User: A methionine sits amid the helices of this site on the UvrD-like ATP-binding domain of Bacillus subtilis ATP-dependent helicase/deoxyribonuclease subunit B. How does a 92-residue minibinder meet it?

The target is: MGAEFLVGRSGSGKTKLIINSIQDELRRAPFGKPIIFLVPDQMTFLMEYELAKTPDMGGMIRAQVFSFSRLAWRVLQHTGGMSRPFLTSTGVQMLLRKLIEEHKQEFKVYQKASDKSGFTAQVERMLTEFKRYCLEPEDIRRMAESGTASEYRGERVLSEKLHDLSILYQQMEKSLADQYLHSEDYLTLLAEHIPLAEDIKGAHIYVDGFYQFTPQEFRVLEQLMVHAEHITFSLTADKPSYEREPHELELFRMTGKTYYRLHQKAKELNLDITYKEL

The starting design is: MNERLRELLEQFERFAEEYNDEFLEELVRLLRRLLEDGDFTKEDFREIRRIIAEYMRENDPDFDLDELFFQLLAFMVKEFKDEGYDDFYFDF

Folding the sequences together gives this model.
């Protein structure tokens, strides 16, 4: 199992190199191990078009272009993770309004504010962000409780607000776990189901077009590194550090942190690591 | 990360100008420094939490500002989880 780090500035030809590599592999072996090309959602049509320019390929059965959400749908359908319906944003807000009315007597500070128009939508946005970053209701509750430490006076109001928010988050998660999938849950489920996905095992994976990844996306990438035969990361950087975290004054610090974290994970997994700079 | 932090900073700048509040101004100065530096430390997180708590103790912010404070806290917790510091935000 191996990992390749393909590095270059924007416009250096990284994407074209990947497309040519996939096309060459398809020409040599039109049927073989799966090839997965993972790109941002807005790039999927362009990349499918560029791959389809390969002569004599017919359908691209072996090589498929995915975003994280498309990959989640593919894997979860095959492994049975799609047993519950989706909620739209409107559906989540209706659930939250119900939960607010059921629990507002438990609030310390937000009882009156919860009656104002716009409150439900604001809570929905906050809780969606929490889920996207893999924050649990327990994390919010712990933040509320840690504010009562003797070192920090004046924390009571913040703690009470966090307490009220934690109630809604906990109740929303319980309701969603019982009946519905929130759109952000798919990446968590994807990471959990990749070990069960027979068509990921032994696949060649190319990841291109990302500058950073959410925590849920990193969990997916970690599972892909464990189960794929080979994975190529194409990231924009000028001078990446593979041996240390980037210095605070370095240009492209965020992309460098991404390289460092992926590289450290590949080393922890004992992958055969290669590098290519453009 | 820099784009999200810049977005949050711009929103805090609007509130700081509107309310003319010393804690919001202090927060804005800290966030500007963090954006310029491109990184932040455990001490920066503790300082941000302190400033938010002091503002809330001295004032009764509307929920729009509360939402922004919570988004900043979540952003910072996410950044530390990404760096592998899962427990730090529970210690003061």
């Amino acid at each position: 199992m191996g990992a390749e780090f393909l590095v270059g500035r924007s416009g250096s030809g990284k994407t074209k190199l990947i497309i040519n590599s996939i096309q060459d592999e398809l020409r040599r072996a039109p049927f073989g191990k799966p090839i997965i090309f993972l790109v941002p959602d807005q790039m999927t049509f362009l990349m499918e078009y560029e791959l389809a320019k390969t002569p004599d390929m017919g359908g691209m059965i072996r090589a498929q272009v995915f975003s994280f959400s498309r990959l989640a749908w593919r894997v979860l359908q095959h492994t049975g993770g799609m047993s519950r319906p989706f909620l739209t944003s409107t559906g989540v807000q209706m659930l939250l309004r119900k939960l607010i009315e059921e629990h507002k007597q438990e609030f310390k500070v937000y009882q009156k504010a919860s009656d104002k128009s716009g409150f439900t939508a604001q809570v929905e946005r906050m809780l969606t962000e929490f889920k996207r970053y893999c924050l649990e209701p327990e994390d919010i509750r712990r933040m509320a409780e840690s504010g009562t430490a003797s070192e920090y006076r004046g924390e009571r109001v913040l703690s009470e607000k966090l307490h009220d928010l934690s109630i809604l988050y906990q109740q929303m998660e319980k309701s969603l776990a019982d009946q519905y999938l929130h759109s952000e849950d798919y990446l968590t489920l994807l990471a959990e189901h990749i070990p069960l996905a027979e068509d990921i095992k032994g696949a060649h994976i190319y990841v291109d077009g990302f500058y950073q990844f959410t925590p849920q996306e990193f969990r997916v990438l970690e599972q892909l590194m464990v189960h794929a035969e080979h994975i190529t990361f194409s990231l924009t950087a000028d001078k990446p550090s593979y041996e240390r975290e980037p210095h605070e004054l370095e240009l492209f610090r965020m992309t460098g942190k991404t390289y460092y974290r992926l590289h450290q994970k590949a080393k922890e997994l004992n992958l055969d690591i290669t590098y290519k700079e453009l | 990360m820099n784009e999200r932090l810049r977005e949050l900073l711009e929103q805090f700048e609007r509130f700081a100008e509107e309310y003319n509040d010393e804690f919001l101004e202090e927060l804005v100065r800290l966030l500007r420094r963090l954006l310029e530096d491109g990184d932040f430390t455990k001490e920066d997180f503790r300082e941000i939490r302190r400033i938010i708590a002091e503002y809330m103790r001295e004032n009764d912010p509307d929920f729009d500002l509360d939402e922004l404070f919570f988004q900043l806290l979540a952003f910072m917790v996410k950044e530390f989880k990404d760096e592998g510091y899962d427990d730090f935000y529970f210690d003061f």

Model: That is the target's M126, approached by F63, E67 and F70 from the binder's fourth helix. The binder's third helix lies along the target's G154 to K161. Every structure and every change in binding described here is a prediction, with no measurement behind it. Each round mutates the working design, meaning the best so far.

User: What does E67N+E83P do?

Model: It is predicted to be tolerated, with no gain, so the starting design stays. In the fourth helix, N67 still touches the target's M126 but gives up a hydrogen bond to Q122 and a salt bridge to R125. P83 loses both an attraction to the target's K257 and a repulsion from E245. The binder shifts and its D64 picks up the target's R125, which may compensate.

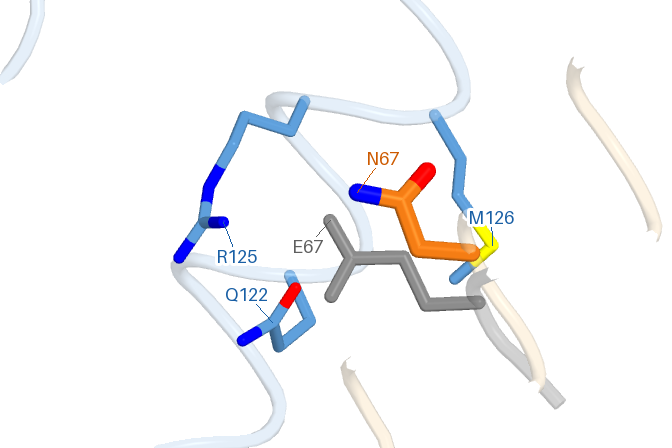
E67N is shown beside target Q122, R125 and M126, with the old side chain gray, the new one orange and target residues blue. These views use one predicted model apiece and draw its polar contacts as dashes; the text counts only contacts that most of the models share.

User: And R49N+E67Q+D82V?

Model: Computed binding goes down sharply, and the mutations are dropped. They remove charges that pair with the target's E155, R125 and R261, respectively. No reliable placement of the binder emerges, so the new contacts are unknown and no single mutation can be blamed.

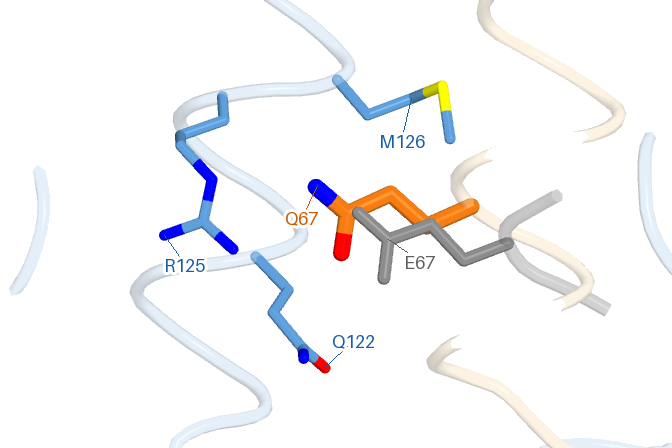
E67Q is shown with target Q122, R125 and M126.

User: What about Y89I+F90H?

Model: The pair comes out level in the prediction and is not kept. In the binder's tail loop, I89 rests against the target's D139 and R142, while H90 hydrogen-bonds to R142. The old aromatic rings cover the same two residues, so this looks like an even trade.

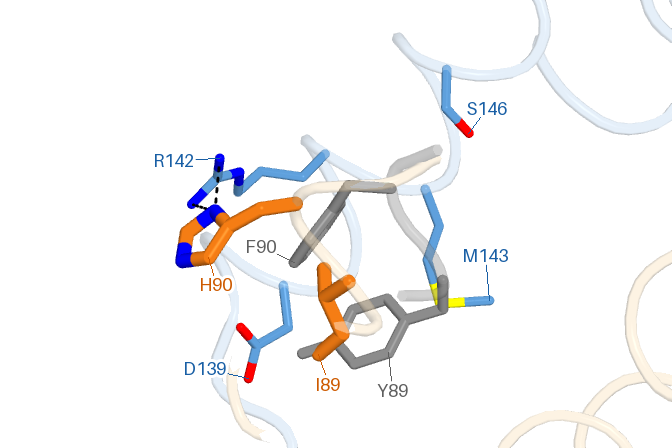
Y89I+F90H is shown with target D139, R142, M143 and S146.

User: How does D37Y+A74N fare?

Model: It is predicted to impair binding and is set aside. Position 37, in the second helix, has no lasting contact either way. In the fourth helix, A74 lies against the target's F130, and asparagine reaches L135 as well. A polar amide plausibly pays a price for leaving water to sit between those hydrophobic side chains.

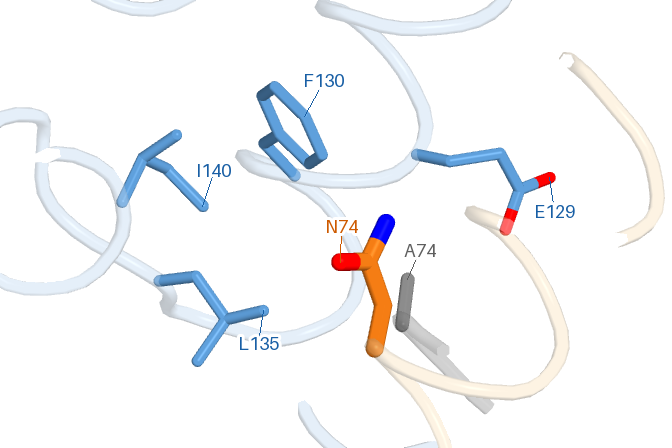
A74N is shown with target E129, F130, L135 and I140.

User: What happens with R57E+F70V?

Model: This variant is predicted to bind far more tightly and becomes the working design. In the third helix, R57 merely leans on the target's G154, whereas E57 hydrogen-bonds to the backbone of R153 and G154. An acid may also suit the neighborhood of that arginine better than another positive charge. In the fourth helix, V70 keeps the target's M126 and L165, leaves K161 and L162, and gains F130, perhaps fitting more easily than the bulky ring. Either mutation could carry the gain.

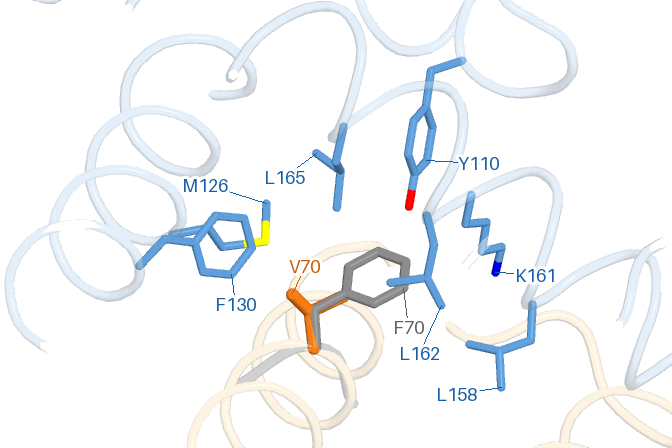
F70V is shown with target Y110, M126, F130, L158, K161, L162 and L165.

User: And E58P+E83H?

Model: That is predicted to be severely damaging and is discarded. P58 touches the target's V157, but its neighbor E57 loses its backbone hydrogen bonds with the target's R153. Proline cannot donate a helical hydrogen bond and may distort the third helix. H83 also forfeits a salt bridge to the target's K257, though that loss is tolerated in the first round.

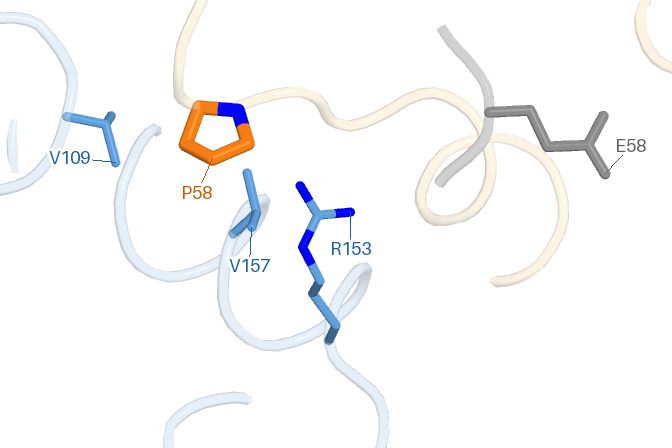
E58P is shown with target V109, R153 and V157, the old binder overlaid on the new pose.

User: What comes of R49F+I52V+Y89F?

Model: It comes out far behind in the prediction, so the working design stands. In the third helix, F49 still contacts the target's E155 and L158, but lacks arginine's salt bridge and its hydrogen bonds to M143, S146 and S159. The shorter V52 only grazes the target's L158, and F89 loses a hydrogen bond to its R142. These losses may add up.

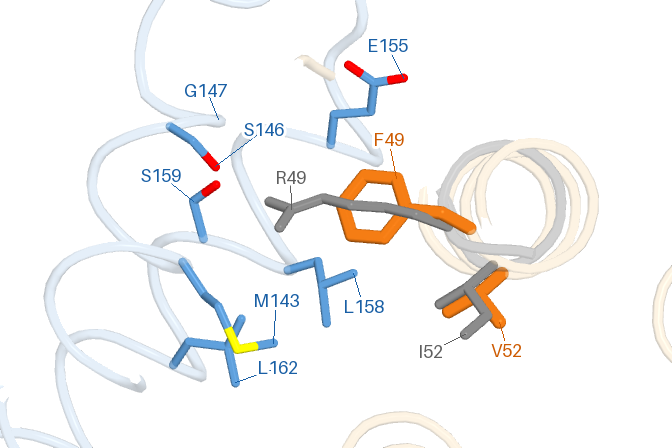
R49F+I52V is shown with target M143, S146, G147, E155, L158, S159 and L162.

User: How about A53Y+F75W?

Model: Computed binding goes down, and neither is kept. W75 meets the target's Y133 as phenylalanine does. Y53 adds the target's G154 to alanine's contact with E155, while the binder's nearby R49 loses contacts with M143, E155 and L158. The larger ring may crowd this face of the third helix.

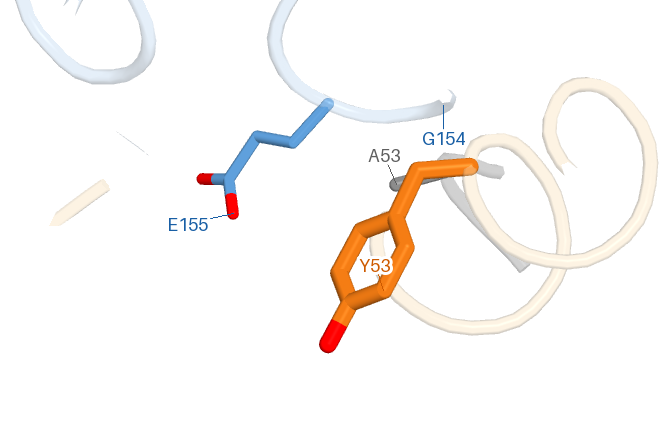
A53Y is shown with target G154 and E155.

User: What does E3K+D39P do?

Model: It is predicted to be tolerated, and the working design is unchanged. E3, in the first helix, only brushes the target's Q212, and K3 has no stable partner. Loop position 39 has none before or after, so there seems little to lose.

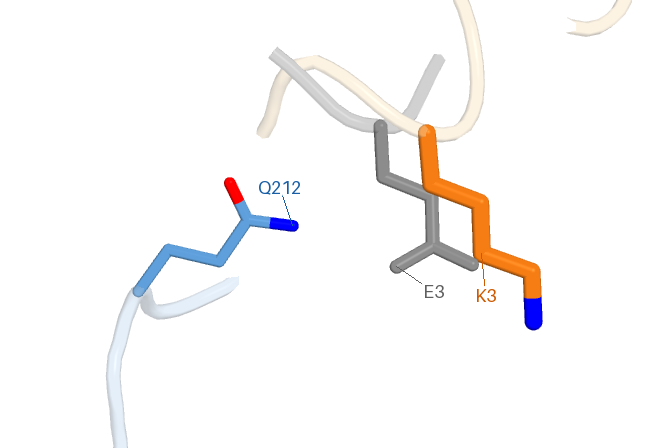
E3K is shown with target Q212.

User: And M1F+D64L+F90K?

Model: This variant is predicted to bind more weakly and is dropped. Positions 1 and 90 give up only glancing contacts. Early in the fourth helix, L64 cannot make aspartate's hydrogen bond to the target's Q122. The adjacent F63 gains a backbone bond to that glutamine but slips off the target's Y110 and M126, suggesting that D64 helps seat the ring.

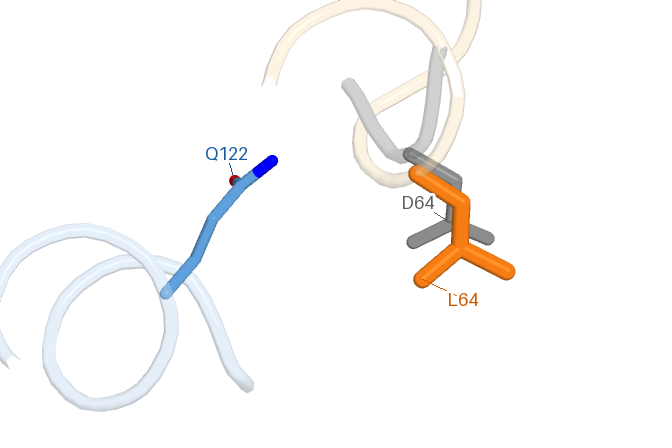
D64L is shown with target Q122.

User: What about M1P+E79K?

Model: The pair comes out behind in the prediction and is not adopted. Both M1 at the binder's tip and E79 in its fourth helix skim the target's K257, and neither replacement holds a contact. Lysine might be repelled there, but such faint contacts do not really explain the result.

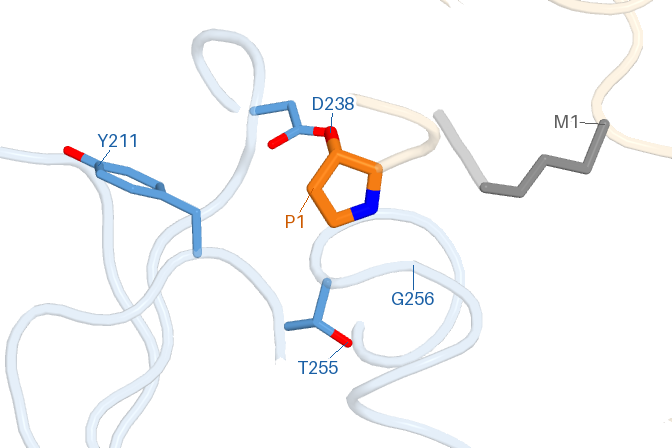
M1P is shown with target Y211, D238, T255 and G256, the old binder overlaid on the new pose.

User: How does R49V+M56I fare?

Model: It is predicted to improve binding, and both mutations join the working design. V49 gives up arginine's polar bonds and scarcely reaches the target's L158, so those bonds appear dispensable here. Also in the third helix, I56 lies against the target's G154, V157 and L158, where methionine meets L158 and K161. The binder's terminal F92 gains contact with L158 too. A snugger hydrophobic fit may be the reason, though neither mutation is tested alone.

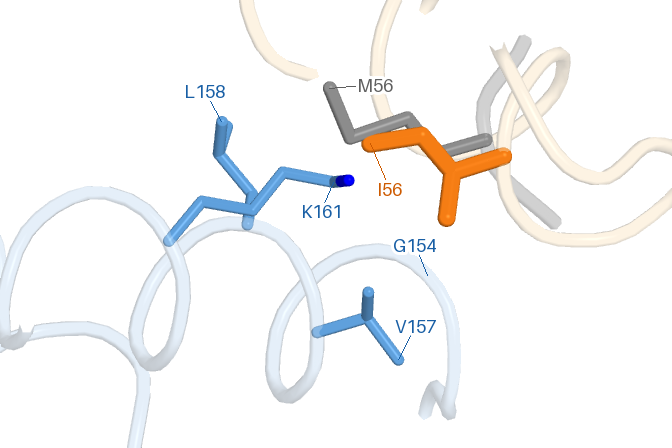
M56I is shown with target G154, V157, L158 and K161.

User: What happens with F45Y+D62P+L73T?

Model: Computed binding goes down steeply, and the set is rejected. Neither Y45 in the third helix nor P62 in the following loop holds the target. In the fourth helix, L73 touches the target's L158, while the smaller, polar T73 meets M143 instead. The binder shifts, and its I52 and I56 also leave L158. Lost hydrophobic bulk or a stiffened loop could be responsible.

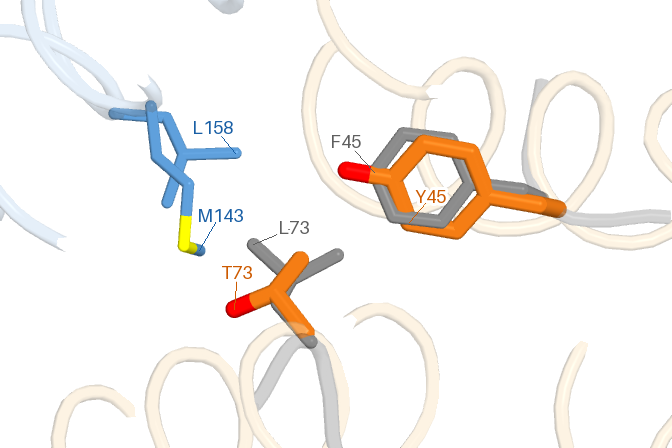
L73T+F45Y is shown with target M143 and L158, the old binder overlaid on the new pose.

User: And Q71S+F88W+F90K?

Model: This combination is predicted to be advantageous and is carried forward. In the fourth helix, S71 hydrogen-bonds to the target's E129, which glutamine hardly touches. In the tail, F88 has no regular partner, but the broader W88 covers the target's D139 and M143. That may offset K90 letting go of the target's M143 and S146. The credit cannot be divided among the three.

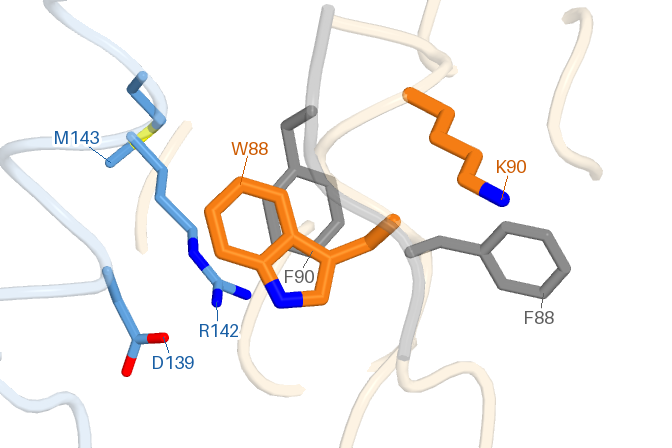
F88W+F90K is shown with target D139, R142 and M143.

User: What does F45Y+D64L do?

Model: It is predicted to impair binding and is left out. Y45 makes only a faint new contact with the target's M143. L64 again loses the hydrogen bond to the target's Q122, and the binder's F63 again parts from Y110. The repetition points toward D64L as the cause.

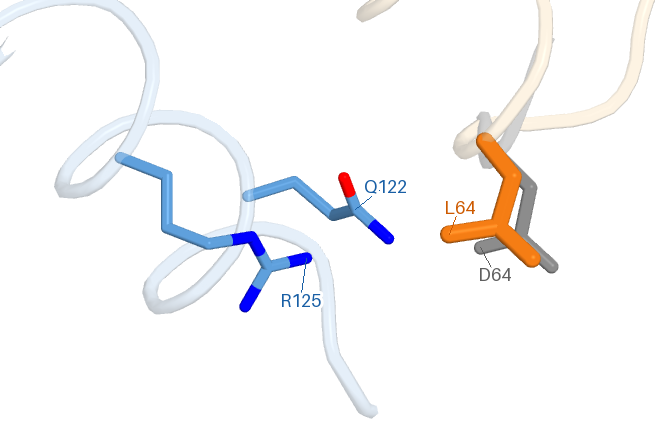
D64L is shown with target Q122 and R125, the old binder overlaid on the new pose.

User: How about F45Y+F75I?

Model: Computed binding holds about steady, so the working design stays. In the fourth helix, I75 sits more fully against the target's Y133 than phenylalanine does. The binder shifts, gaining a salt bridge from D62 to the target's K116 but losing a backbone bond from I56 to the target's R153. That F45Y is tolerated here adds to the suspicion of its companions in earlier rounds.

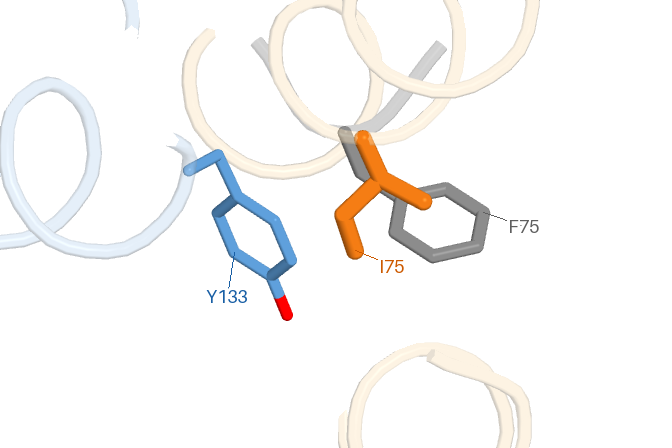
F75I is shown with target Y133, the old binder overlaid on the new pose.

User: And A53G+E83K?

Model: The pair is predicted to be damaging and is not kept. Position 83 has no lasting contact in either form. A53 rests on the target's E155, which glycine only skims, and the binder's I56 loses its backbone bond to the target's R153. Glycine removes a methyl group and may loosen the third helix.

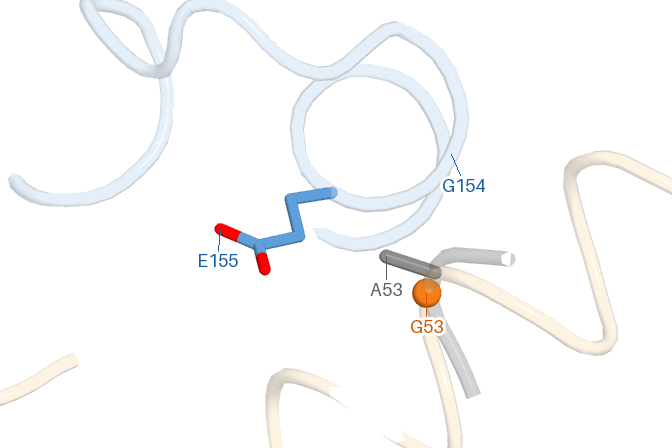
A53G is shown with target G154 and E155.

User: Which design is best overall?

Model: The one carrying R49V+M56I+R57E+F70V+Q71S+F88W+F90K, which is predicted to bind far more tightly than the start, with a confidently modelled interface.

Its sequence is: MNERLRELLEQFERFAEEYNDEFLEELVRLLRRLLEDGDFTKEDFREIVRIIAEYIEENDPDFDLDELFVSLLAFMVKEFKDEGYDDWYKDF

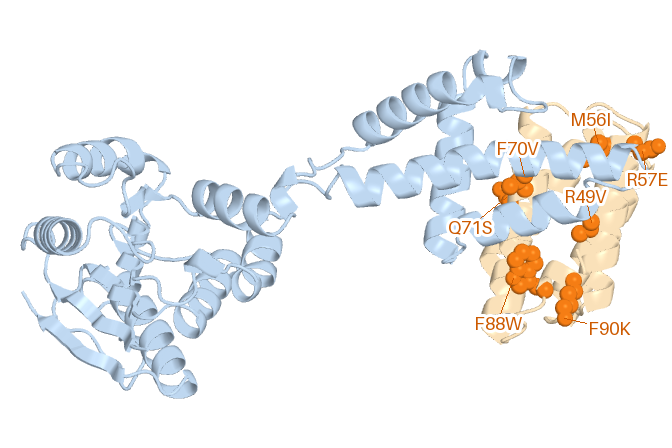
The whole final complex is shown with the target pale blue, the binder pale orange and side chains that differ from the start as orange spheres.

User: What does this target want from a binder?

Model: The predictions favor two helices with a hydrophobic center and polar edges, though grouped mutations make each position's role an inference. On the binder's fourth helix, that means aromatic F63 and compact V70 around the target's M126, and small, nonpolar A74 against its F130. Alongside, the binder's D64 hydrogen-bonds to the target's Q122 and S71 to E129, while D66 and K81 pair with the target's K161 and D139.

On the third helix, they favor branched hydrophobic I52 and I56 against the target's L158, alanine at 53, and E57 bonded to the target's backbone at R153 and G154. In the tail, aromatic W88 and F92 cover the target's M143.

The predictions argue against leucine at binder position 64, either tyrosine or glycine at 53, proline at 58, and polar replacements at 73 or 74, all of which appear only in designs computed to bind more weakly.